Interviewer: The target is the bacterial regulatory protein GemA: MKLTNKQMALLHVAKSKLDLSEHQYRATLVQIAEVTSATELDQDGFDAIMGFFEYLGFTPLTPRAKDYGTRPGMASFAQIELILALWHEYTGGKAGEAELNKWLLRTWKISSLRFLSKAMAPKAITALKSMKARAA

The starting design is a 65-residue minibinder: MNKRRFKKFKKRVKKRGFPPYVQEIILEQYKKQSPKKQKKQEKYQKKNGKKFRKQIKKLKKYYEQ

Backbone model:
Amino acid sequence: MKLTNKQMALLHVAKSKLDLSEHQYRATLVQIAEVTSATELDQDGFDAIMGFFEYLGFTPLTPRAKDYGTRPGMASFAQIELILALWHEYTGGKAGEAELNKWLLRTWKISSLRFLSKAMAPKAITALKSMKARAA
Amino acid sequence: MNKRRFKKFKKRVKKRGFPPYVQEIILEQYKKQSPKKQKKQEKYQKKNGKKFRKQIKKLKKYYEQ
């Protein structure tokens, strides 16, 4: 049984939050789940990987973004989930998606997260990481 | 880094039965954290020990096949 888009996004969020190198991430997949890519994971493999990430200190985020479906040219599922994770961490959970959308509008003239382009998503992620690092 | 605290942590990781390279990843992640975060993570792992023992048992099954 293949992983859902939400499960794939959670793996990318965990890799980023734990600051795993590509080598470390790949070794985790090989040594724990006996796969060379996340796309090869089944549900049991996913559970094993996530359990290990929790041991390392990752707390899975409750997904808050709606599945916007396929949107050519727009930010990926993983990018959207990472942005929401970074926003949650930056605000301490005190500000929601409405406040995030105001920030997007103010900063990049984007009316909501739904309309964030593939090209702009890395820029928003970088900005949020910088804001979070300074607040820490 | 407190070398005595690290040695104790390393011994605990070995006792839990993680595969050797996975142990290396755990130790490297521990070293990256501030002493404050290291203590917080150890407390979390101790509090959730039963959960992690079940998870480690599943990992050993995968590894030993």

Where do they meet?

Designer: On a mostly helical target surface, where hydrophobic I32, F52, Y55 and L56 lie among polar Q24 and Q31 and acidic D19, E34, D42, D44 and E54. The binder mainly uses its second and third helices. Every structure and change in binding here is computed, not measured. Each variant is compared with the reference, the best design so far.

Interviewer: What do V22L and Y62R together do to binding?

Designer: Binder V22, in helix 2, rests against target Q31, I32 and F52, while Y62, in helix 3, grazes target I32 and E34. The pair is predicted to enhance binding and becomes the reference. L22 keeps the same partners, R62 forms salt bridges with target D42 and D44, and binder E28 gains a hydrogen bond to target Q24. Fuller packing and complementary charge may both help, but their effects aren't separated.

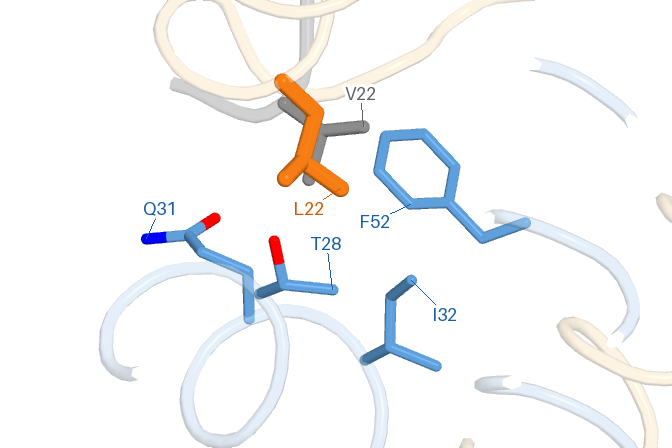
V22L beside target T28, Q31, I32 and F52, with the old side chain gray, the new one orange and target residues blue. Each close-up shows one of several predicted models, with close polar atoms joined by dashes; the text counts only contacts that most of the models share.

Interviewer: Do Y21E and L59I make a better or a worse binder?

Designer: Y21, in helix 2, hydrogen-bonds to target H23 and touches A27; L59, in helix 3, meets target I32. Predicted binding is comparable, so the reference stays. E21 retains only target A27, and I59 still meets I32, suggesting that the tyrosine's hydrogen bond is dispensable.

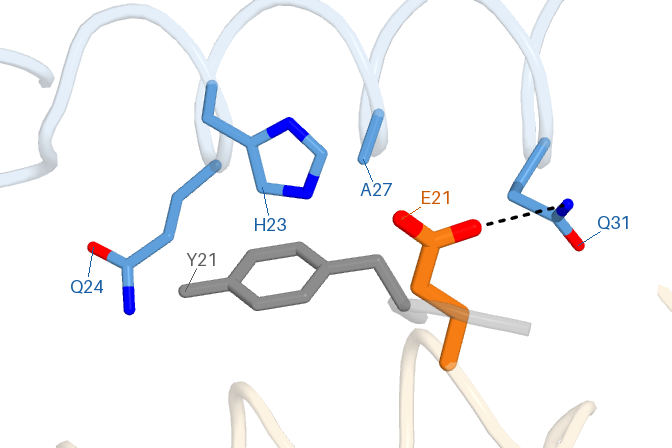
Y21E beside target H23, Q24, A27 and Q31.

Interviewer: Can I make L22F, I26F and K37V without losing binding?

Designer: L22 contacts target Q31, I32 and F52, and its helix 2 neighbor I26 contacts target F52, Y55 and L56. K37, in helix 3, brushes target G57. No, predicted binding drops sharply, and no reliable pose emerges. Two added rings may crowd a closely fitted surface.

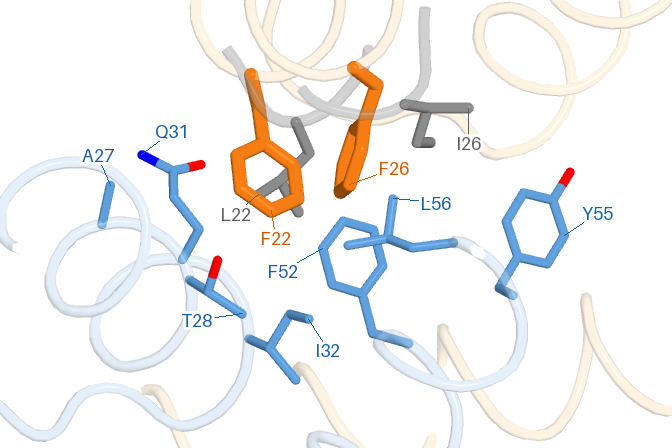
L22F and I26F, overlaid on the earlier pose, near target Q31, I32, F52, Y55 and L56.

Interviewer: Do F18Y, E28I and K37Y make it bind better?

Designer: Binder loop residue F18 lies against target F52 and Y55, E28 in helix 2 bonds to target Q24, and K37 skims target G57. No, it is predicted to bind worse, despite new hydrogen bonds from Y18 to target Y55 and from Y37 to the G57 backbone. Y18 loses target F52 and I28 cannot bond to Q24, which may outweigh the gains.

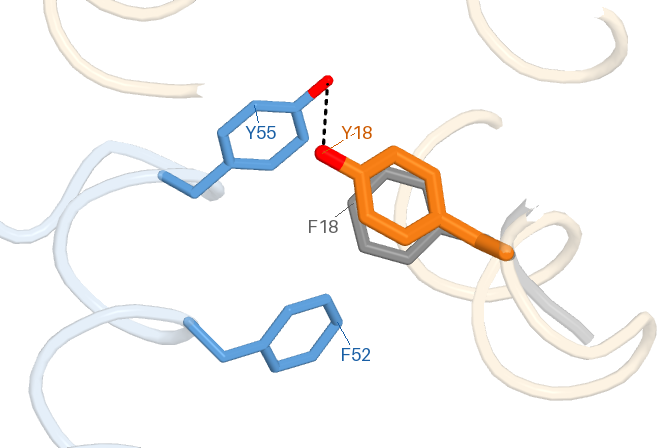
F18Y beside target F52 and Y55.

Interviewer: Does Y21E alone sacrifice binding strength?

Designer: It removes the tyrosine that meets target H23 and A27. No, predicted strength is preserved, and the reference stands. E21 hydrogen-bonds to target Q31, and binder K32 gains a salt bridge with target D19, so new polar contacts may offset the old ones.

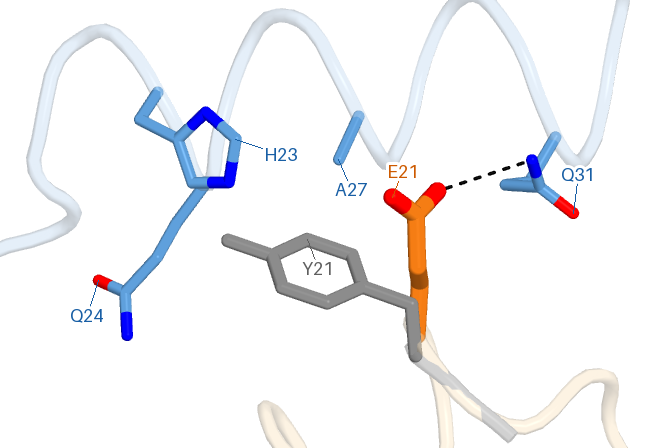
Y21E with target H23, Q24, A27 and Q31.

Interviewer: What's the verdict on L22V with L59E?

Designer: Both leucines touch target I32, and L22 also reaches target Q31 and F52. The prediction is strongly unfavorable, with no dependable pose. Valine was compatible with the starting interface, so I suspect the charge placed against hydrophobic I32, though L59E isn't isolated.

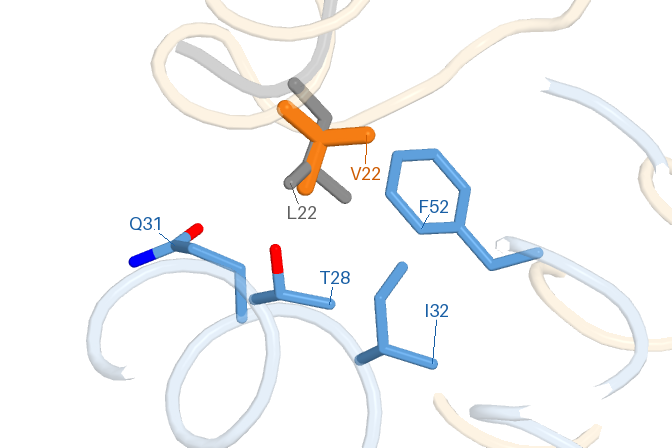
L22V beside target T28, Q31, I32 and F52.

Interviewer: Explain what Y63F does to binding.

Designer: Y63, near the end of helix 3, leans on target A33 and E34. Predicted binding is essentially unchanged, and the mutation isn't kept. Without the hydroxyl, the ring contacts target Q31 and I32 instead, apparently an even trade.

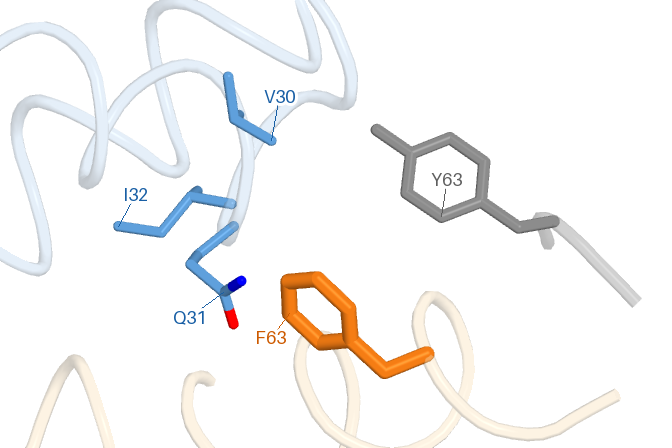
Y63F near target V30, Q31 and I32, with the old binder overlaid on the new pose.

Interviewer: Is the binder better or worse with I26F, I56F and K58V?

Designer: I26 sits against target F52, Y55 and L56. In helix 3, I56 has no lasting target contact and K58 hardly reaches target D44. It is predicted to be far worse, with no trustworthy pose. Both variants containing I26F fare badly, suggesting limited room there, but each carries other mutations.

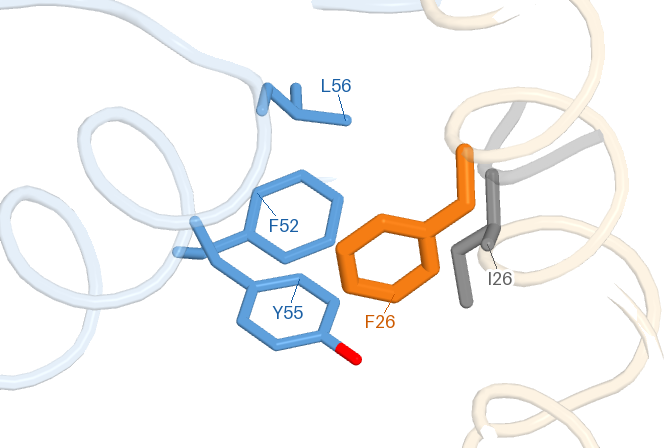
I26F beside target F52, Y55 and L56.

Interviewer: Can I make L22F by itself and retain binding?

Designer: L22 nestles among target Q31, I32 and F52. No, binding is expected to drop. F22 has the same partners, so the contacts alone don't explain it. A broad, rigid ring may fit this space less well than leucine.

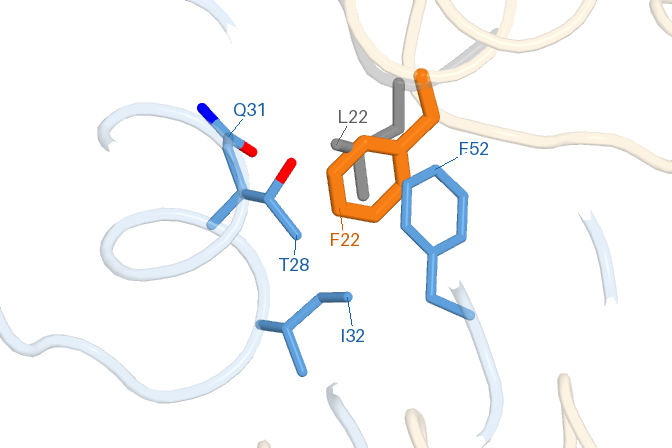
L22F beside target T28, Q31, I32 and F52.

Interviewer: Does E28R improve binding?

Designer: E28 hydrogen-bonds to target Q24. No, predicted binding stays about the same, and the reference keeps glutamate. R28 only grazes Q24, so neither that bond nor the negative charge seems essential.

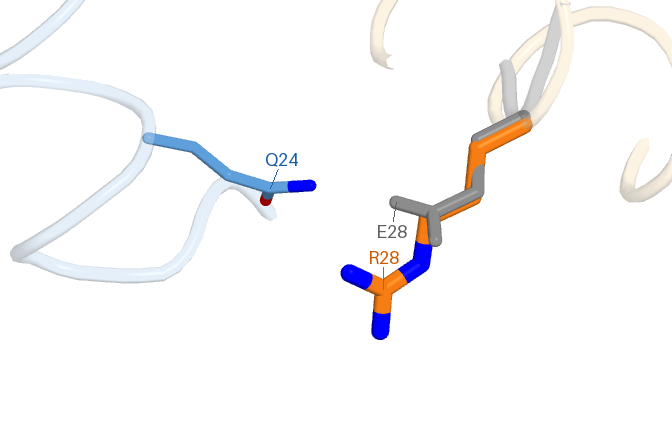
E28R beside target Q24.

Interviewer: Does Q55L cost any binding strength?

Designer: Binder Q55, in helix 3, makes only glancing contact with target D47 and A48. No, predicted strength improves, and this becomes the reference. L55 settles against target A48, G51 and F52, a nonpolar patch that probably suits leucine better than a polar amide. Elsewhere, binder K32 gains a salt bridge to target D19, while R62 loses its bridge to target D42.

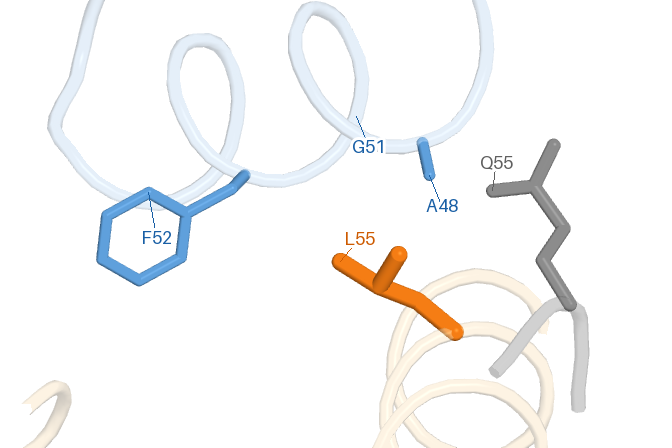
Q55L near target A48, G51 and F52, with the old binder overlaid on the new pose.

Interviewer: What's the verdict on L22R, I25T and E28P?

Designer: All are in helix 2. L22 meets target Q31, I32 and F52, I25 also meets that F52, and E28 bonds to target Q24. Predicted binding is much weaker, with no convincing pose. Burying a charge, shrinking a hydrophobic side chain and putting proline in a helix could each be responsible.

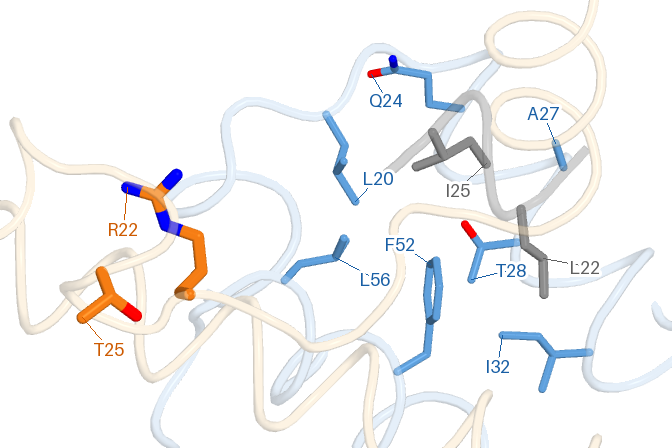
I25T and L22R, overlaid on the earlier pose, near target Q24, I32, F52 and L56.

Interviewer: What effect do Q41I and K58Y have?

Designer: In helix 3, Q41 hydrogen-bonds to the backbone of target Y55 and L56 and rests on L56; K58 has no steady partner. They enhance predicted binding and are carried forward. I41 meets target G57 and Y58 covers target A48. Binder K37 gains a bond to the G57 backbone, and R62 a salt bridge to target E34. Added packing may repay the lost hydrogen bonds, though neither mutation can take sole credit.

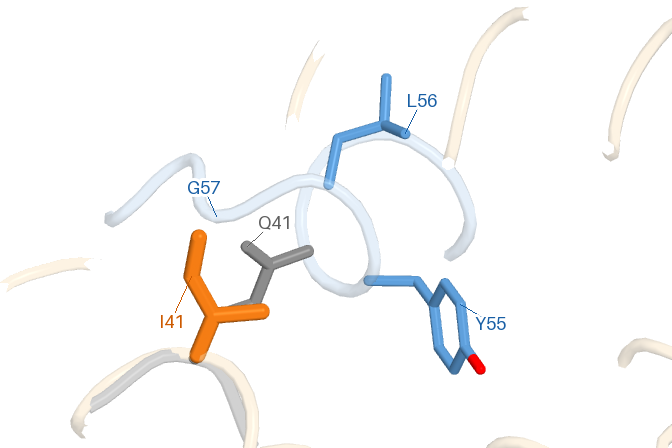
Q41I near target Y55, L56 and G57, with the old binder overlaid on the new pose.

Interviewer: Does I41L give a better or a worse binder?

Designer: I41 lies against target G57. Neither; modelled binding stays comparable, and isoleucine remains. L41 touches target L56 instead. Binder Q33 gains a bond to the L56 backbone as K37 loses its bond to G57, and these shifts plausibly cancel.

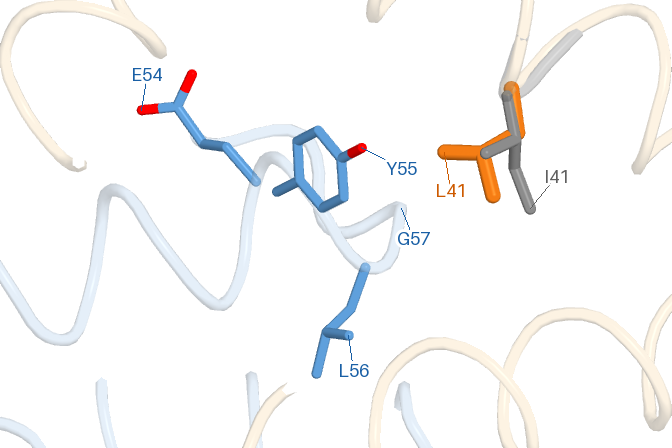
I41L near target E54, Y55, L56 and G57, with the old binder overlaid on the new pose.

Interviewer: Can I introduce Y21T, L59I and Y63Q without losing binding?

Designer: In this reference, Y21 touches target Q31, L59 touches target I32, and Y63 has no consistent contact. Yes, binding is expected to improve, and all three join the reference. T21 and I59 keep those partners, Q63 brushes target Q31 and E34, and binder Y58 gains target I32 and D44. The mutations may let Y58 settle closer, but their separate contributions are unknown.

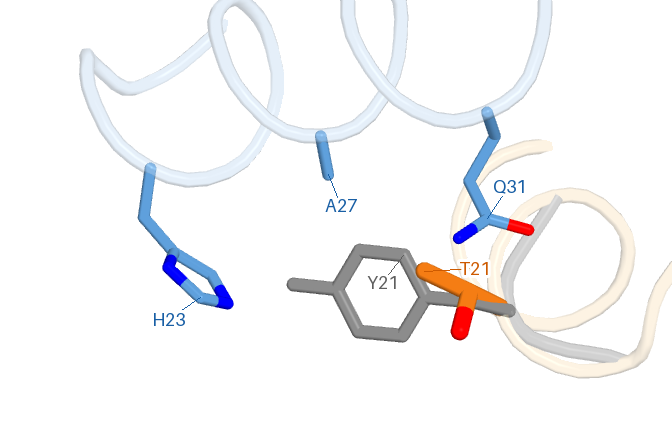
Y21T beside target H23, A27 and Q31.

Interviewer: Does binding go up with K11R and T21E?

Designer: K11, in helix 1, has no stable target contact, and T21 rests on target Q31. No, computed binding holds about level, so neither is kept. R11 also lacks a partner, and E21 still meets Q31, which fits a tolerant position 21. Binder Q63 gains a bond to Q31, while Y58 loses target I32.

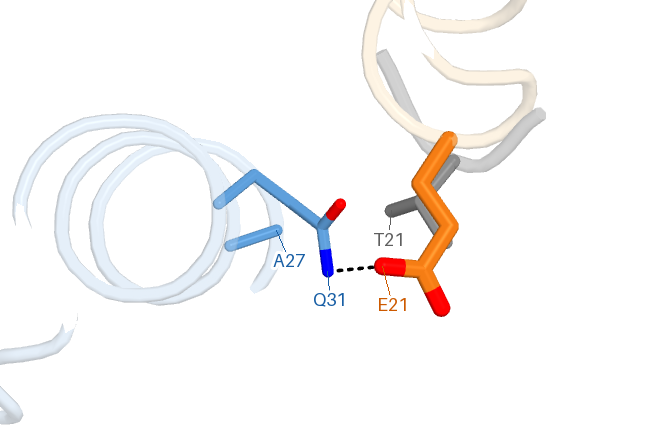
T21E beside target A27 and Q31.

Interviewer: Do R16Y, P19I and Q45R sacrifice strength?

Designer: R16 in helix 1 and Q45 in helix 3 both lean on target Y55, and Q45 hydrogen-bonds to its backbone. Loop residue P19 skims target Q31. Yes, a great deal of predicted strength is lost, and the pose is uncertain. Disturbed packing around Y55 or a loop loosened by losing proline could explain it.

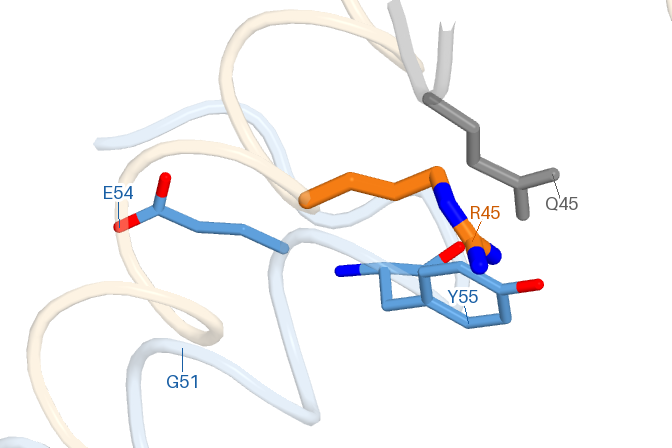
Q45R, overlaid on the earlier pose, near target G51, E54 and Y55.

Interviewer: What's the verdict on E28S with Q45F?

Designer: E28 bonds to target Q24, while Q45 touches target Y55 and bonds to its backbone. The prediction is unfavorable, with far weaker binding. S28 scarcely reaches Q24, and F45 touches Y55 without the hydrogen bond. Binder I26 loses target Y55, and binder F52 loses target E54. Since E28R gives up the Q24 bond harmlessly, Q45F is the likelier cause, though it isn't tested alone.

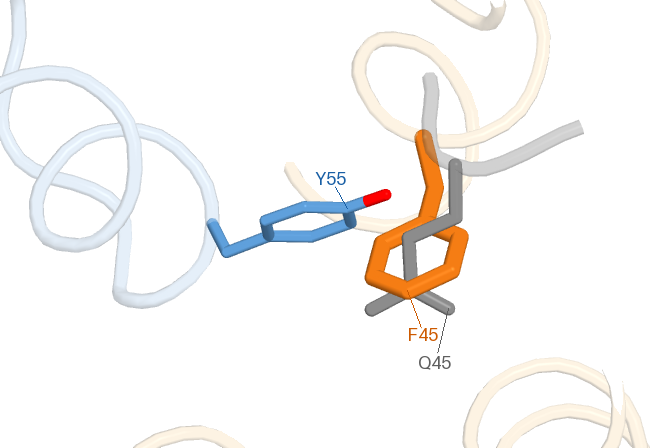
Q45F beside target Y55.

Interviewer: Which design comes out best?

Designer: The one carrying Y21T, V22L, Q41I, Q55L, K58Y, L59I, Y62R and Y63Q. It is predicted to bind far better than the start, with a confidently modelled interface. Its sequence is: MNKRRFKKFKKRVKKRGFPPTLQEIILEQYKKQSPKKQKKIEKYQKKNGKKFRKLIKYIKKRQEQ

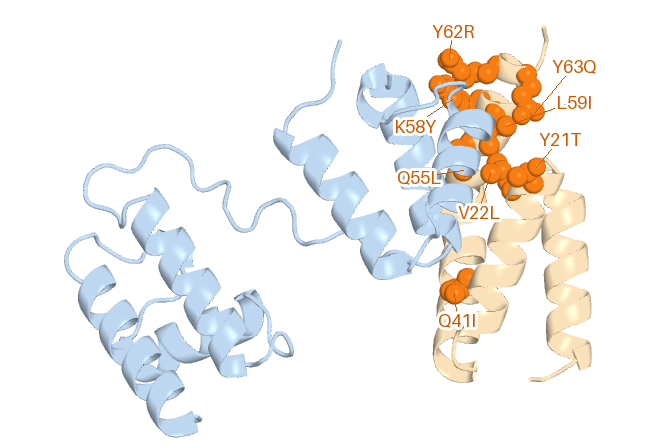
The final complex, with the target pale blue, the binder pale orange and side chains that differ from the start as orange spheres.

Interviewer: What does this target want from a binder?

Designer: The predictions favor a fitted hydrophobic face, with binder F18, L22, I25, I26, L55 and I59 covering target I32, A48, F52, Y55 and L56. The clearest single-mutation evidence favors leucine over glutamine at 55 and over phenylalanine at 22. Support for Y58, and for R62 near the target's acidic residues, comes from combined mutations.

Around that face, they favor keeping binder Q45 bonded to the backbone of target Y55. Binder K32 and K51 pair with target D19 and E54, though neither is varied. Binder positions 21, 28 and 63 tolerate change, and 41 accepts isoleucine or leucine. With less certainty, because the mutations come in groups, the predictions argue against charge at 22 or 59, a ring at 26 and proline within helix 2.